Questions on a minibinder for a clostridial ATP-binding protein

The target is an ATP-binding protein from Clostridium, and the binder is a 70-residue minibinder.
Target sequence: MYNLFLTAPSGTGKSTIIEKVLCNLNVSIGGFQVKRYLNKKGKMCFNMISVVDEKGNNLIGECINNKNITPNLYAFENKGVEILNTSLKNSDLIILDEIGFLEEKAENFKHSIRRVLNSNKVVLGVLKEFDSPFLNEIRSRKDISILKVTLNNRDYITNHILNILSNWNIPMKFYENEMIP
Starting binder sequence: MTKVKKTALKVAAKKAKGKPAPSQADGALVLANIVEQKYKGVKLTEKQQTKALERLFKKNPQFMKPLKKQ

Computed backbone of the complex, before any changes:
């Protein structure tokens, strides 16, 4: 099927690239993006935000110290699964930004990810550079394409992604001479 | 590679006055896909393809950026 993933070291700007790509697309967008924030106690937290409902909260992880992150499996298994199911019903392109390691024990969420990847929907996602069973399962699929983002290619990669999506029949936003009807 | 895509790369090379940057080549192929979809089922001459593509390049400069140095 049509599954495209970006990989890069942390801080390379993968989410910025996705946002630049989305600005050029003329389709319904679904899926999620994970955002980081500091809570009132100064701890780093990870919020899974639906791309169609950015006001929602879904805390999927919290740092307990500088080295360890506690996953919130309930958040993956409930709101996370709901986001993916809604995206399969309502969207032409599904964003998976980022698939990481916090979901490793979230069996229903992982099943829903597999359903998305097995579907006829176009996927644009990010895979965390990390060695885990689920991440390795995804990397081993024969129906995914992986683009490595580097400091050398990050300025040109947007058009390359757009070319790939255009070849997969995703409509682009473009301007031409307009006539009044 | 389709004829429209070959033509799009020729137009991109002319605008770049040489070998286009990778992003410019990719952008040209996006515009080629737009022309192919717009004129699906219509046989265009190379001259007609060039004219359609040049108009799209002019109206959509974002697909020719960044200009070089990759």
């Amino acid at each position: 099927m049509y599954n495209l993933f970006l990989t890069a070291p942390s801080g390379t700007g993968k989410s910025t690239i996705i946002e630049k790509v989305l600005c050029n697309l003329n389709v319904s967008i679904g899926g999620f993006q994970v955002k980081r924030y500091l809570n009132k106690k100064g701890k780093m937290c990870f919020n899974m935000i639906s791309v169609v409902d950015e006001k929602g909260n879904n805390l999927i992880g919290e740092c307990i110290n500088n080295k360890n992150i506690t996953p919130n499996l309930y958040a993956f298994e409930n709101k996370g699964v709901e986001i993916l199911n809604t995206s399969l019903k309502n969207s032409d392109l599904i964003i998976l930004d980022e698939i990481g390691f916090l979901e490793e024990k979230a069996e229903n969420f992982k099943h829903s990810i597999r359903r998305v990847l097995n579907s006829n929907k176009v996927v644009l996602g990010v895979l965390k550079e990390f060695d885990s069973p689920f991440l390795n399962e995804i990397r081993s699929r024969k129906d995914i394409s992986i683009l490595k983002v580097t400091l050398n290619n990050r300025d040109y990669i947007t058009n390359h992604i757009l070319n790939i999506l255009s070849n997969w029949n995703i409509p682009m936003k473009f301007y031409e001479n307009e006539m009044i009807p | 590679m389709t004829k429209v895509k070959k033509t799009a790369l020729k137009v991109a090379a002319k605008k770049a006055k040489g070998k286009p940057a990778p992003s410019q080549a990719d952008g040209a192929l996006v515009l080629a896909n737009i022309v192919e979809q717009k004129y699906k089922g219509v046989k265009l001459t190379e001259k007609q393809q060039t004219k359609a593509l040049e108009r799209l390049f002019k109206k959509n400069p974002q697909f020719m950026k960044p200009l070089k140095k990759q």
Every structure and every verdict on binding below comes from a computed prediction of the interface, not from a measurement.

Q: The starting design is the first incumbent. Its D26, on helix 2, lies against the target's N159, H160 and N163 and hydrogen-bonds to the last two; its P66, in the C-terminal loop, rests on the target's D155 and Y156. What's the predicted binding outcome of D26Q + P66K?
A: A large reduction, so the incumbent stands. The model finds no trustworthy pose, so no new contacts can be read. Lysine probably gives up proline's compact nonpolar contact, but the step can't divide the blame between the two substitutions.

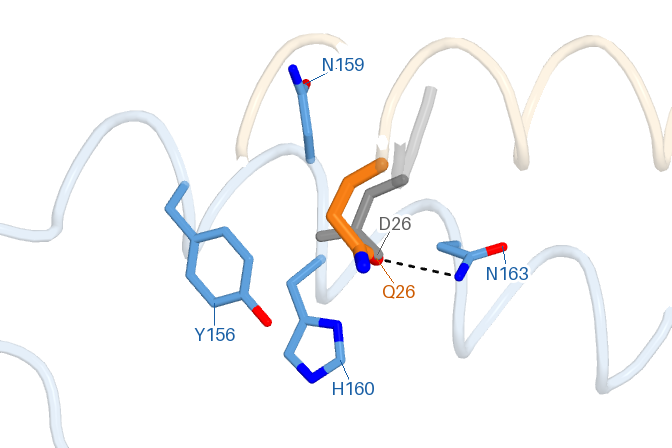
Close-up of D26Q with the target's Y156, N159, H160 and N163; the old side chain is gray, the new one orange and the target's residues blue. Each close-up shows one of several predicted models, with close polar atoms joined by dashes; only those that persist from model to model count as bonds in the text.

Q: P66 still touches the target's D155 and Y156. I was wondering whether you might tell me if P66D alone makes this binder a weaker predicted binder of the target.
A: Yes, a much weaker one by prediction, and the incumbent is unchanged. Again no reliable pose emerges. Aspartate loses proline's nonpolar surface and would bring a negative charge close to the target's D155, so repulsion is a likely part of the cost.

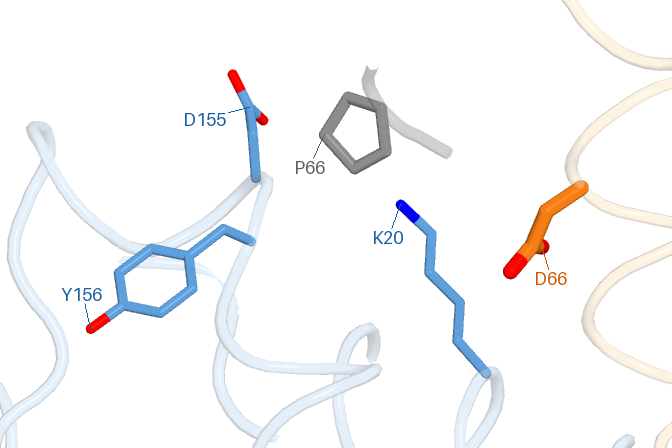
Close-up of P66D, laid onto the earlier design's pose, with the target's K20, D155 and Y156.

Q: D26 hydrogen-bonds to the target's H160 and N163, while Q37, further along helix 2, has no steady contact. Does D26F + Q37R undermine what the incumbent is predicted to do well against the target?
A: No, it builds on it: predicted binding improves, and F26 and R37 are carried forward. F26 packs on the target's Y156, N159, H160 and N163, and R37 hydrogen-bonds to S166 and N169. The likely gain is a broad aromatic contact at 26 plus new polar contacts at 37, though the two aren't tested apart.

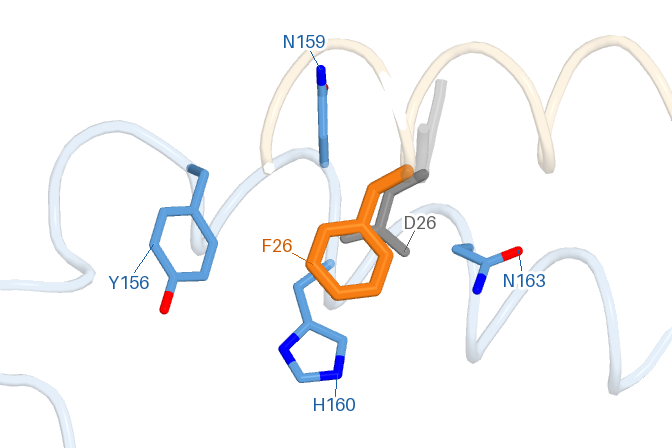
Close-up of D26F with the target's Y156, N159, H160 and N163.

Q: A52, on helix 3, makes no steady contact with the target. True or false: compared with the incumbent, A52I changes predicted binding very little.
A: False; predicted binding deteriorates, and alanine stays. I52 does reach the target's M179 and I180, so the contacts alone don't explain the loss. An added nonpolar contact is evidently no guarantee of a better prediction.

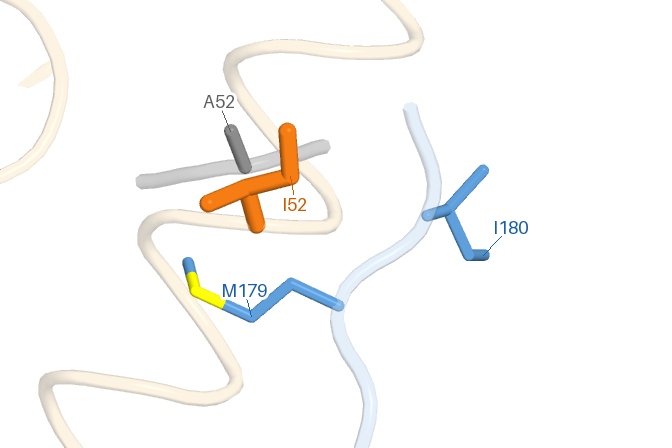
Close-up of A52I with the target's M179 and I180.

Q: F26 now packs on the target's Y156, N159, H160 and N163. What's the predicted binding outcome of F26Y, which adds only a hydroxyl group?
A: A large reduction, and phenylalanine stays. No dependable pose comes back. The ring is kept, so the trouble probably lies with the added polar group, which may find no good place against this surface.

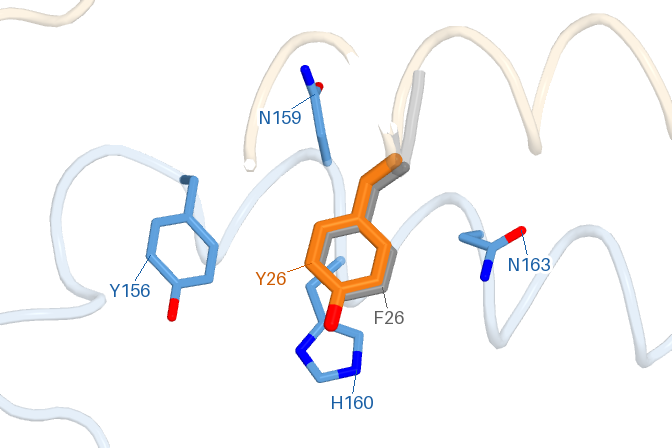
Close-up of F26Y with the target's Y156, N159, H160 and N163.

Q: R55, on helix 3, only grazes the target's E178 and M179. N60, in the loop that follows, packs on the target's F174 and Y175 and hydrogen-bonds to the backbone of Y175. I was wondering whether you might tell me if R55F + N60G makes this a weaker predicted binder.
A: Yes, much weaker by prediction, so neither substitution is kept. The pose can't be trusted. Glycine has no side chain with which to replace asparagine's contacts, which is a plausible cause, but R55F may share the blame.

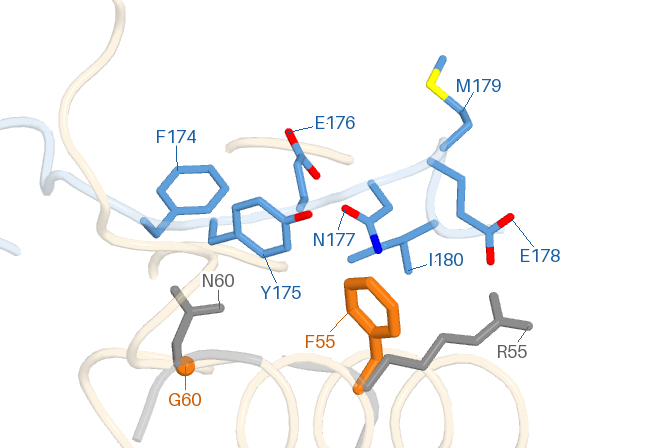
Close-up of R55F and N60G, laid onto the earlier design's pose, with the target's F174, Y175, E176, N177, E178, M179 and I180.

Q: L56, on helix 3, packs on the target's F174. Does L56K undermine the incumbent's predicted hold on the target?
A: Yes, it undermines it badly, and leucine stays. K56 forms a salt bridge with the target's E176, but the binder's pose shifts and its K59 no longer packs on the target's Y175. The new charge pair seemingly doesn't repay the loss of a greasy contact with an aromatic residue.

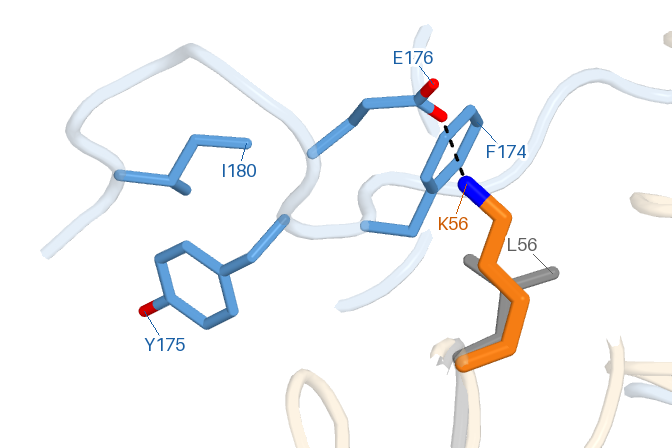
Close-up of L56K with the target's F174, Y175, E176 and I180.

Q: F26 packs on the target's Y156, N159, H160 and N163, and Q62, in the loop after helix 3, lightly brushes N24, N159 and K173. True or false: compared with the incumbent, F26Y + Q62R changes predicted binding very little.
A: False; predicted binding deteriorates sharply, and the incumbent stands. Y26 touches the same four residues and R62 gains a hydrogen bond to the target's N24, but the binder's F63 loses its backbone hydrogen bond to N159 and its packing on L162. F26Y was already costly alone, so it probably contributes here; the effect of Q62R remains unknown.

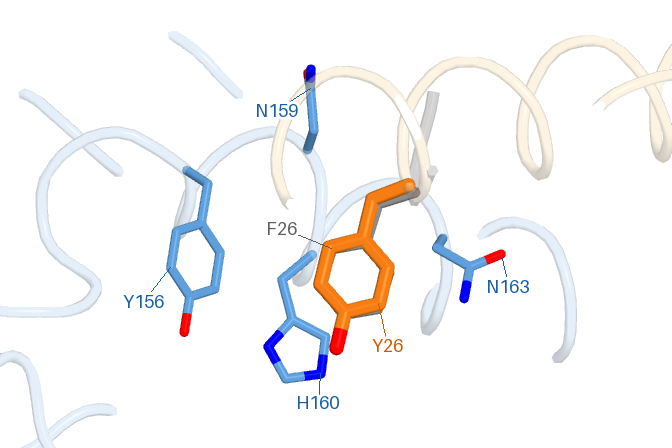
Close-up of F26Y with the target's Y156, N159, H160 and N163.

Q: L44, in the loop between helices 2 and 3, makes only a glancing contact with the target's P181. What's the predicted binding outcome of L44V?
A: A large reduction, so leucine stays. The pose is unreliable, and so slight a contact doesn't explain so large a loss. Valine is smaller, and L44 may matter more to the binder's own packing than to the target.

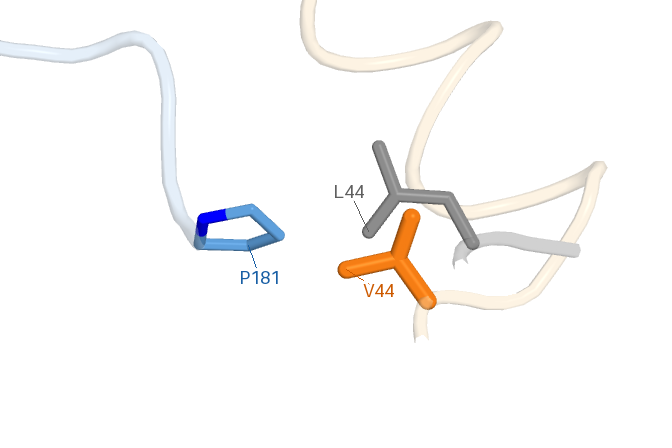
Close-up of L44V with the target's P181.

Q: L29, on helix 2, packs on the target's N163, while A52 has no steady contact. I was wondering whether you might tell me if L29Q + A52F makes this a weaker predicted binder.
A: Yes, much weaker by prediction, and both old residues stay. Q29 hardly meets N163, F52 packs on the target's I180, and the binder's N33 stops packing on S166. Swapping a nonpolar side chain for a polar one at 29 may hurt, but the step doesn't separate it from A52F.

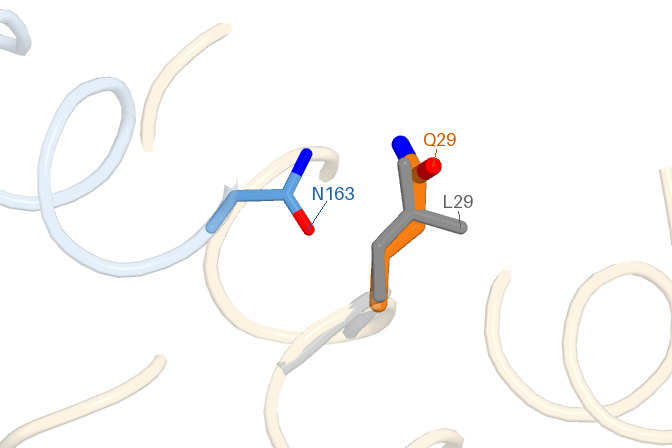
Close-up of L29Q with the target's N163.

Q: K5, on helix 1, hydrogen-bonds to the target's N167, and F26 packs on Y156, N159, H160 and N163. Does K5Y + F26Q undermine the incumbent's predicted binding?
A: Yes, it undermines it severely, and the incumbent stays. No credible pose results. Glutamine lacks the aromatic ring that covers those four residues, a likely reason, though K5Y also removes a lysine that was in contact.

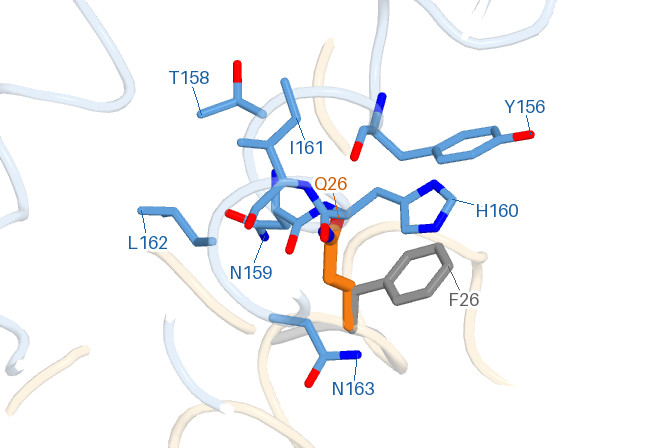
Close-up of F26Q, laid onto the earlier design's pose, with the target's Y156, T158, N159, H160, I161, L162 and N163.

Q: F26 keeps its four target neighbors, and N33, two turns along helix 2, packs on the target's S166 and hydrogen-bonds to S166 and N167. True or false: compared with the incumbent, F26L + N33E changes predicted binding very little.
A: False; predicted binding deteriorates greatly, so neither is adopted. The pose is again unreliable. Leucine is nonpolar but not aromatic, and glutamate swaps a neutral amide for a charge; either could be at fault.

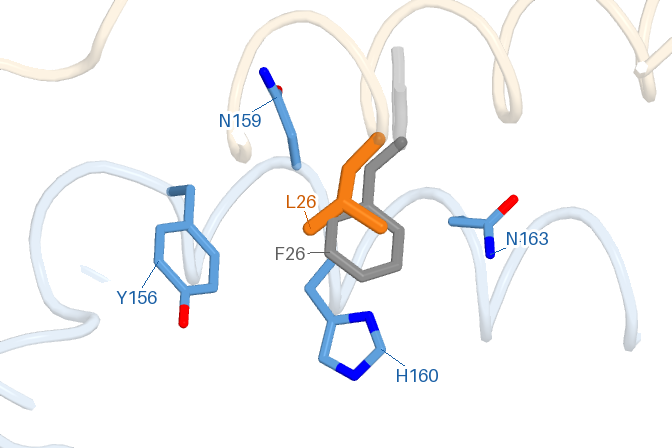
Close-up of F26L with the target's Y156, N159, H160 and N163.

Q: Neither A52 nor L67, in the C-terminal loop, has a steady contact with the target. What's the predicted binding outcome of A52I + L67D?
A: An improvement, so I52 and D67 join the incumbent. D67 packs on the target's D155 and T158, hydrogen-bonds to T158's side chain and backbone, and pairs backbone to backbone with D155. I52 barely meets I180. Since A52I alone was predicted to be worse, the polar contacts of D67 are the likelier source of the gain, though L67D isn't tested alone.

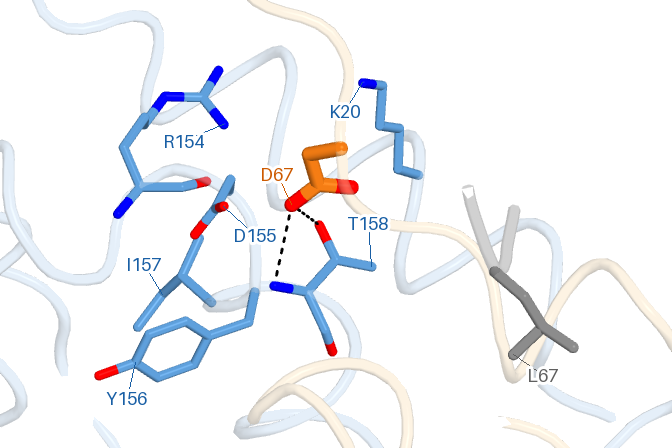
Close-up of L67D, the old binder laid onto the new pose, with the target's K20, R154, D155, Y156, I157 and T158.

Q: F57, on helix 3, doesn't touch the target. I was wondering whether you might tell me if F57M makes this a weaker predicted binder.
A: Not weaker; stronger, in fact, by prediction, and M57 is carried forward. M57 has no target contact either. Elsewhere the binder's Y39 packs on the target's M179 and R55 hydrogen-bonds to the backbone of E178, while K59 loses Y175. Any benefit is presumably indirect, and the contacts don't settle how it arises.

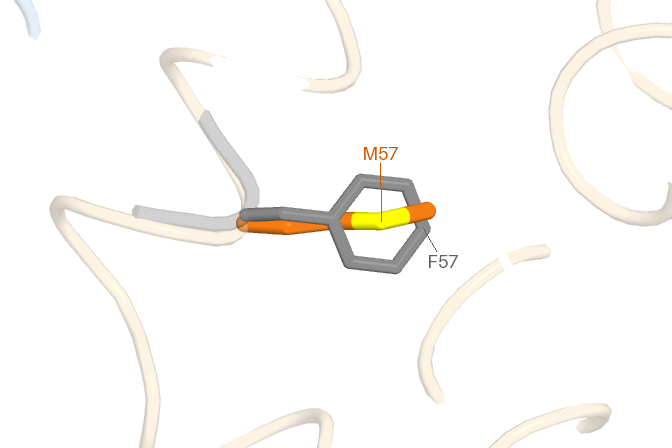
Close-up of F57M, where no target residue is close enough to be drawn.

Q: A21, in the loop before helix 2, and K47, on helix 3, both lack steady target contacts. Does A21T + K47A undermine the incumbent's predicted binding?
A: No, it keeps pace by prediction, and the incumbent is retained. T21 and A47 don't touch the target. The binder's S23 gains a hydrogen bond to N159 and R37 packs on P171, but K38 and Y39 lose M179 and R55 loses its bond to E178. These small exchanges may roughly cancel.

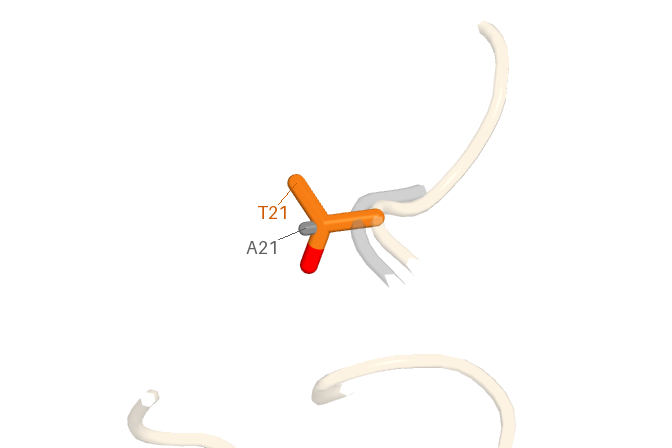
Close-up of A21T, where no target residue is close enough to be drawn.

Q: P20, in the loop before helix 2, has no steady contact, and P66 packs on the target's D155. True or false: compared with the incumbent, P20A + P66D changes predicted binding very little.
A: False; predicted binding deteriorates, and both prolines stay. D66 loses D155, and neighboring D67 loses its hydrogen bonds to the target's T158. Another acid beside D67 and near D155 probably adds repulsion, though P20A isn't isolated.

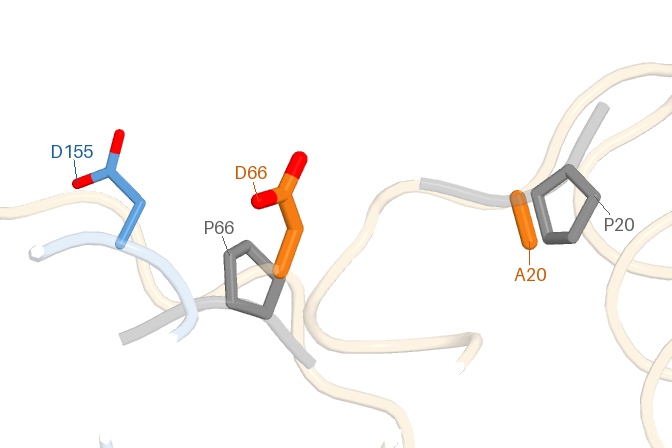
Close-up of P66D and P20A with the target's D155.

Q: A21 still has no steady target contact. What's the predicted binding outcome of A21T by itself?
A: No meaningful shift, so alanine stays. T21 makes no contact. The binder's S23 gains a hydrogen bond to N159 and R37 one to the backbone of N169, while R55 loses E178. Position 21 seems tolerant of this small polar change.

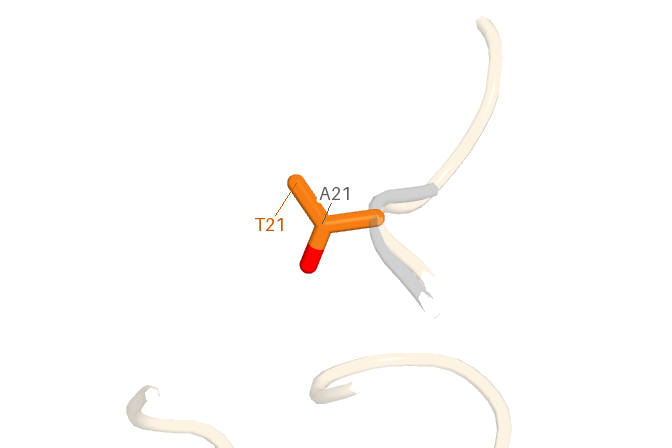
Close-up of A21T, where no target residue is close enough to be drawn.

Q: K5 now barely reaches the target's N167, and F26 packs on Y156, N159, H160 and N163. I was wondering whether you might tell me if K5L + F26A makes this a weaker predicted binder.
A: Yes, much weaker by prediction, and the incumbent stands. No firm pose appears. Alanine is too small to replace phenylalanine's broad contact, a probable cause, though K5L comes with it.

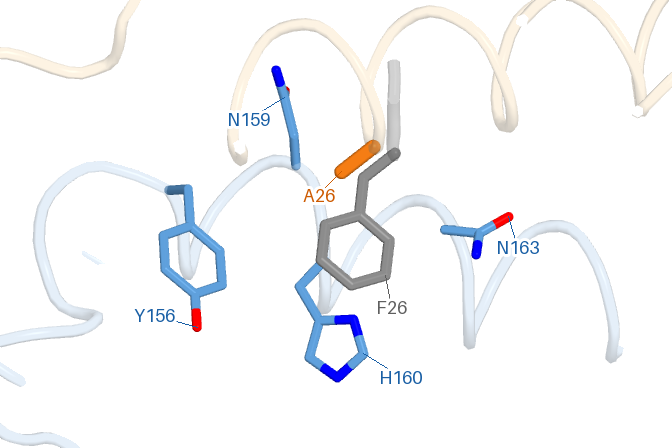
Close-up of F26A with the target's Y156, N159, H160 and N163.

The overall best is therefore the start plus D26F + Q37R + A52I + F57M + L67D, predicted to bind far better than the starting design.
Final binder sequence: MTKVKKTALKVAAKKAKGKPAPSQAFGALVLANIVERKYKGVKLTEKQQTKILERLMKKNPQFMKPDKKQ

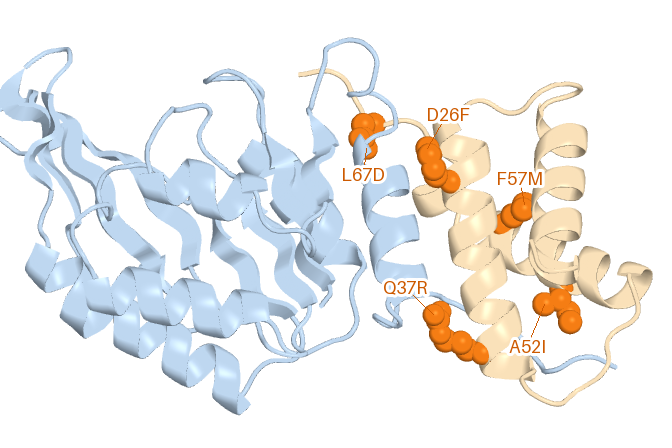
The whole final complex, with the target pale blue, the binder pale orange and the side chains that differ from the start shown as orange spheres.

What does this target want from a binder? The predictions favor phenylalanine at 26, against the target's Y156, N159, H160 and N163. Tyrosine fails there even alone; glutamine, leucine and alanine fail only in company, so their separate costs are uncertain. Nearby, a nonpolar residue at 29 and a neutral asparagine at 33 look sensible, with the same doubt, and arginine at 37 offers polar contact with N169.

At the C-terminal loop, the predictions favor compact, nonpolar proline at 66 and aspartate at 67, which reaches T158. The acid belongs at 67, not 66: P66D alone is costly. Around the target's F174 and Y175, leucine suits 56 better than lysine, and asparagine at 60 is worth keeping, though its loss was tested only alongside R55F.

Avoid trading a nonpolar contact for a charge just because a salt bridge becomes possible, and avoid judging a substitution by its own contacts alone. L44V and F57M shift the predictions with little or no direct contact to explain it, and isoleucine at 52 looks worse alone yet sits in the best design.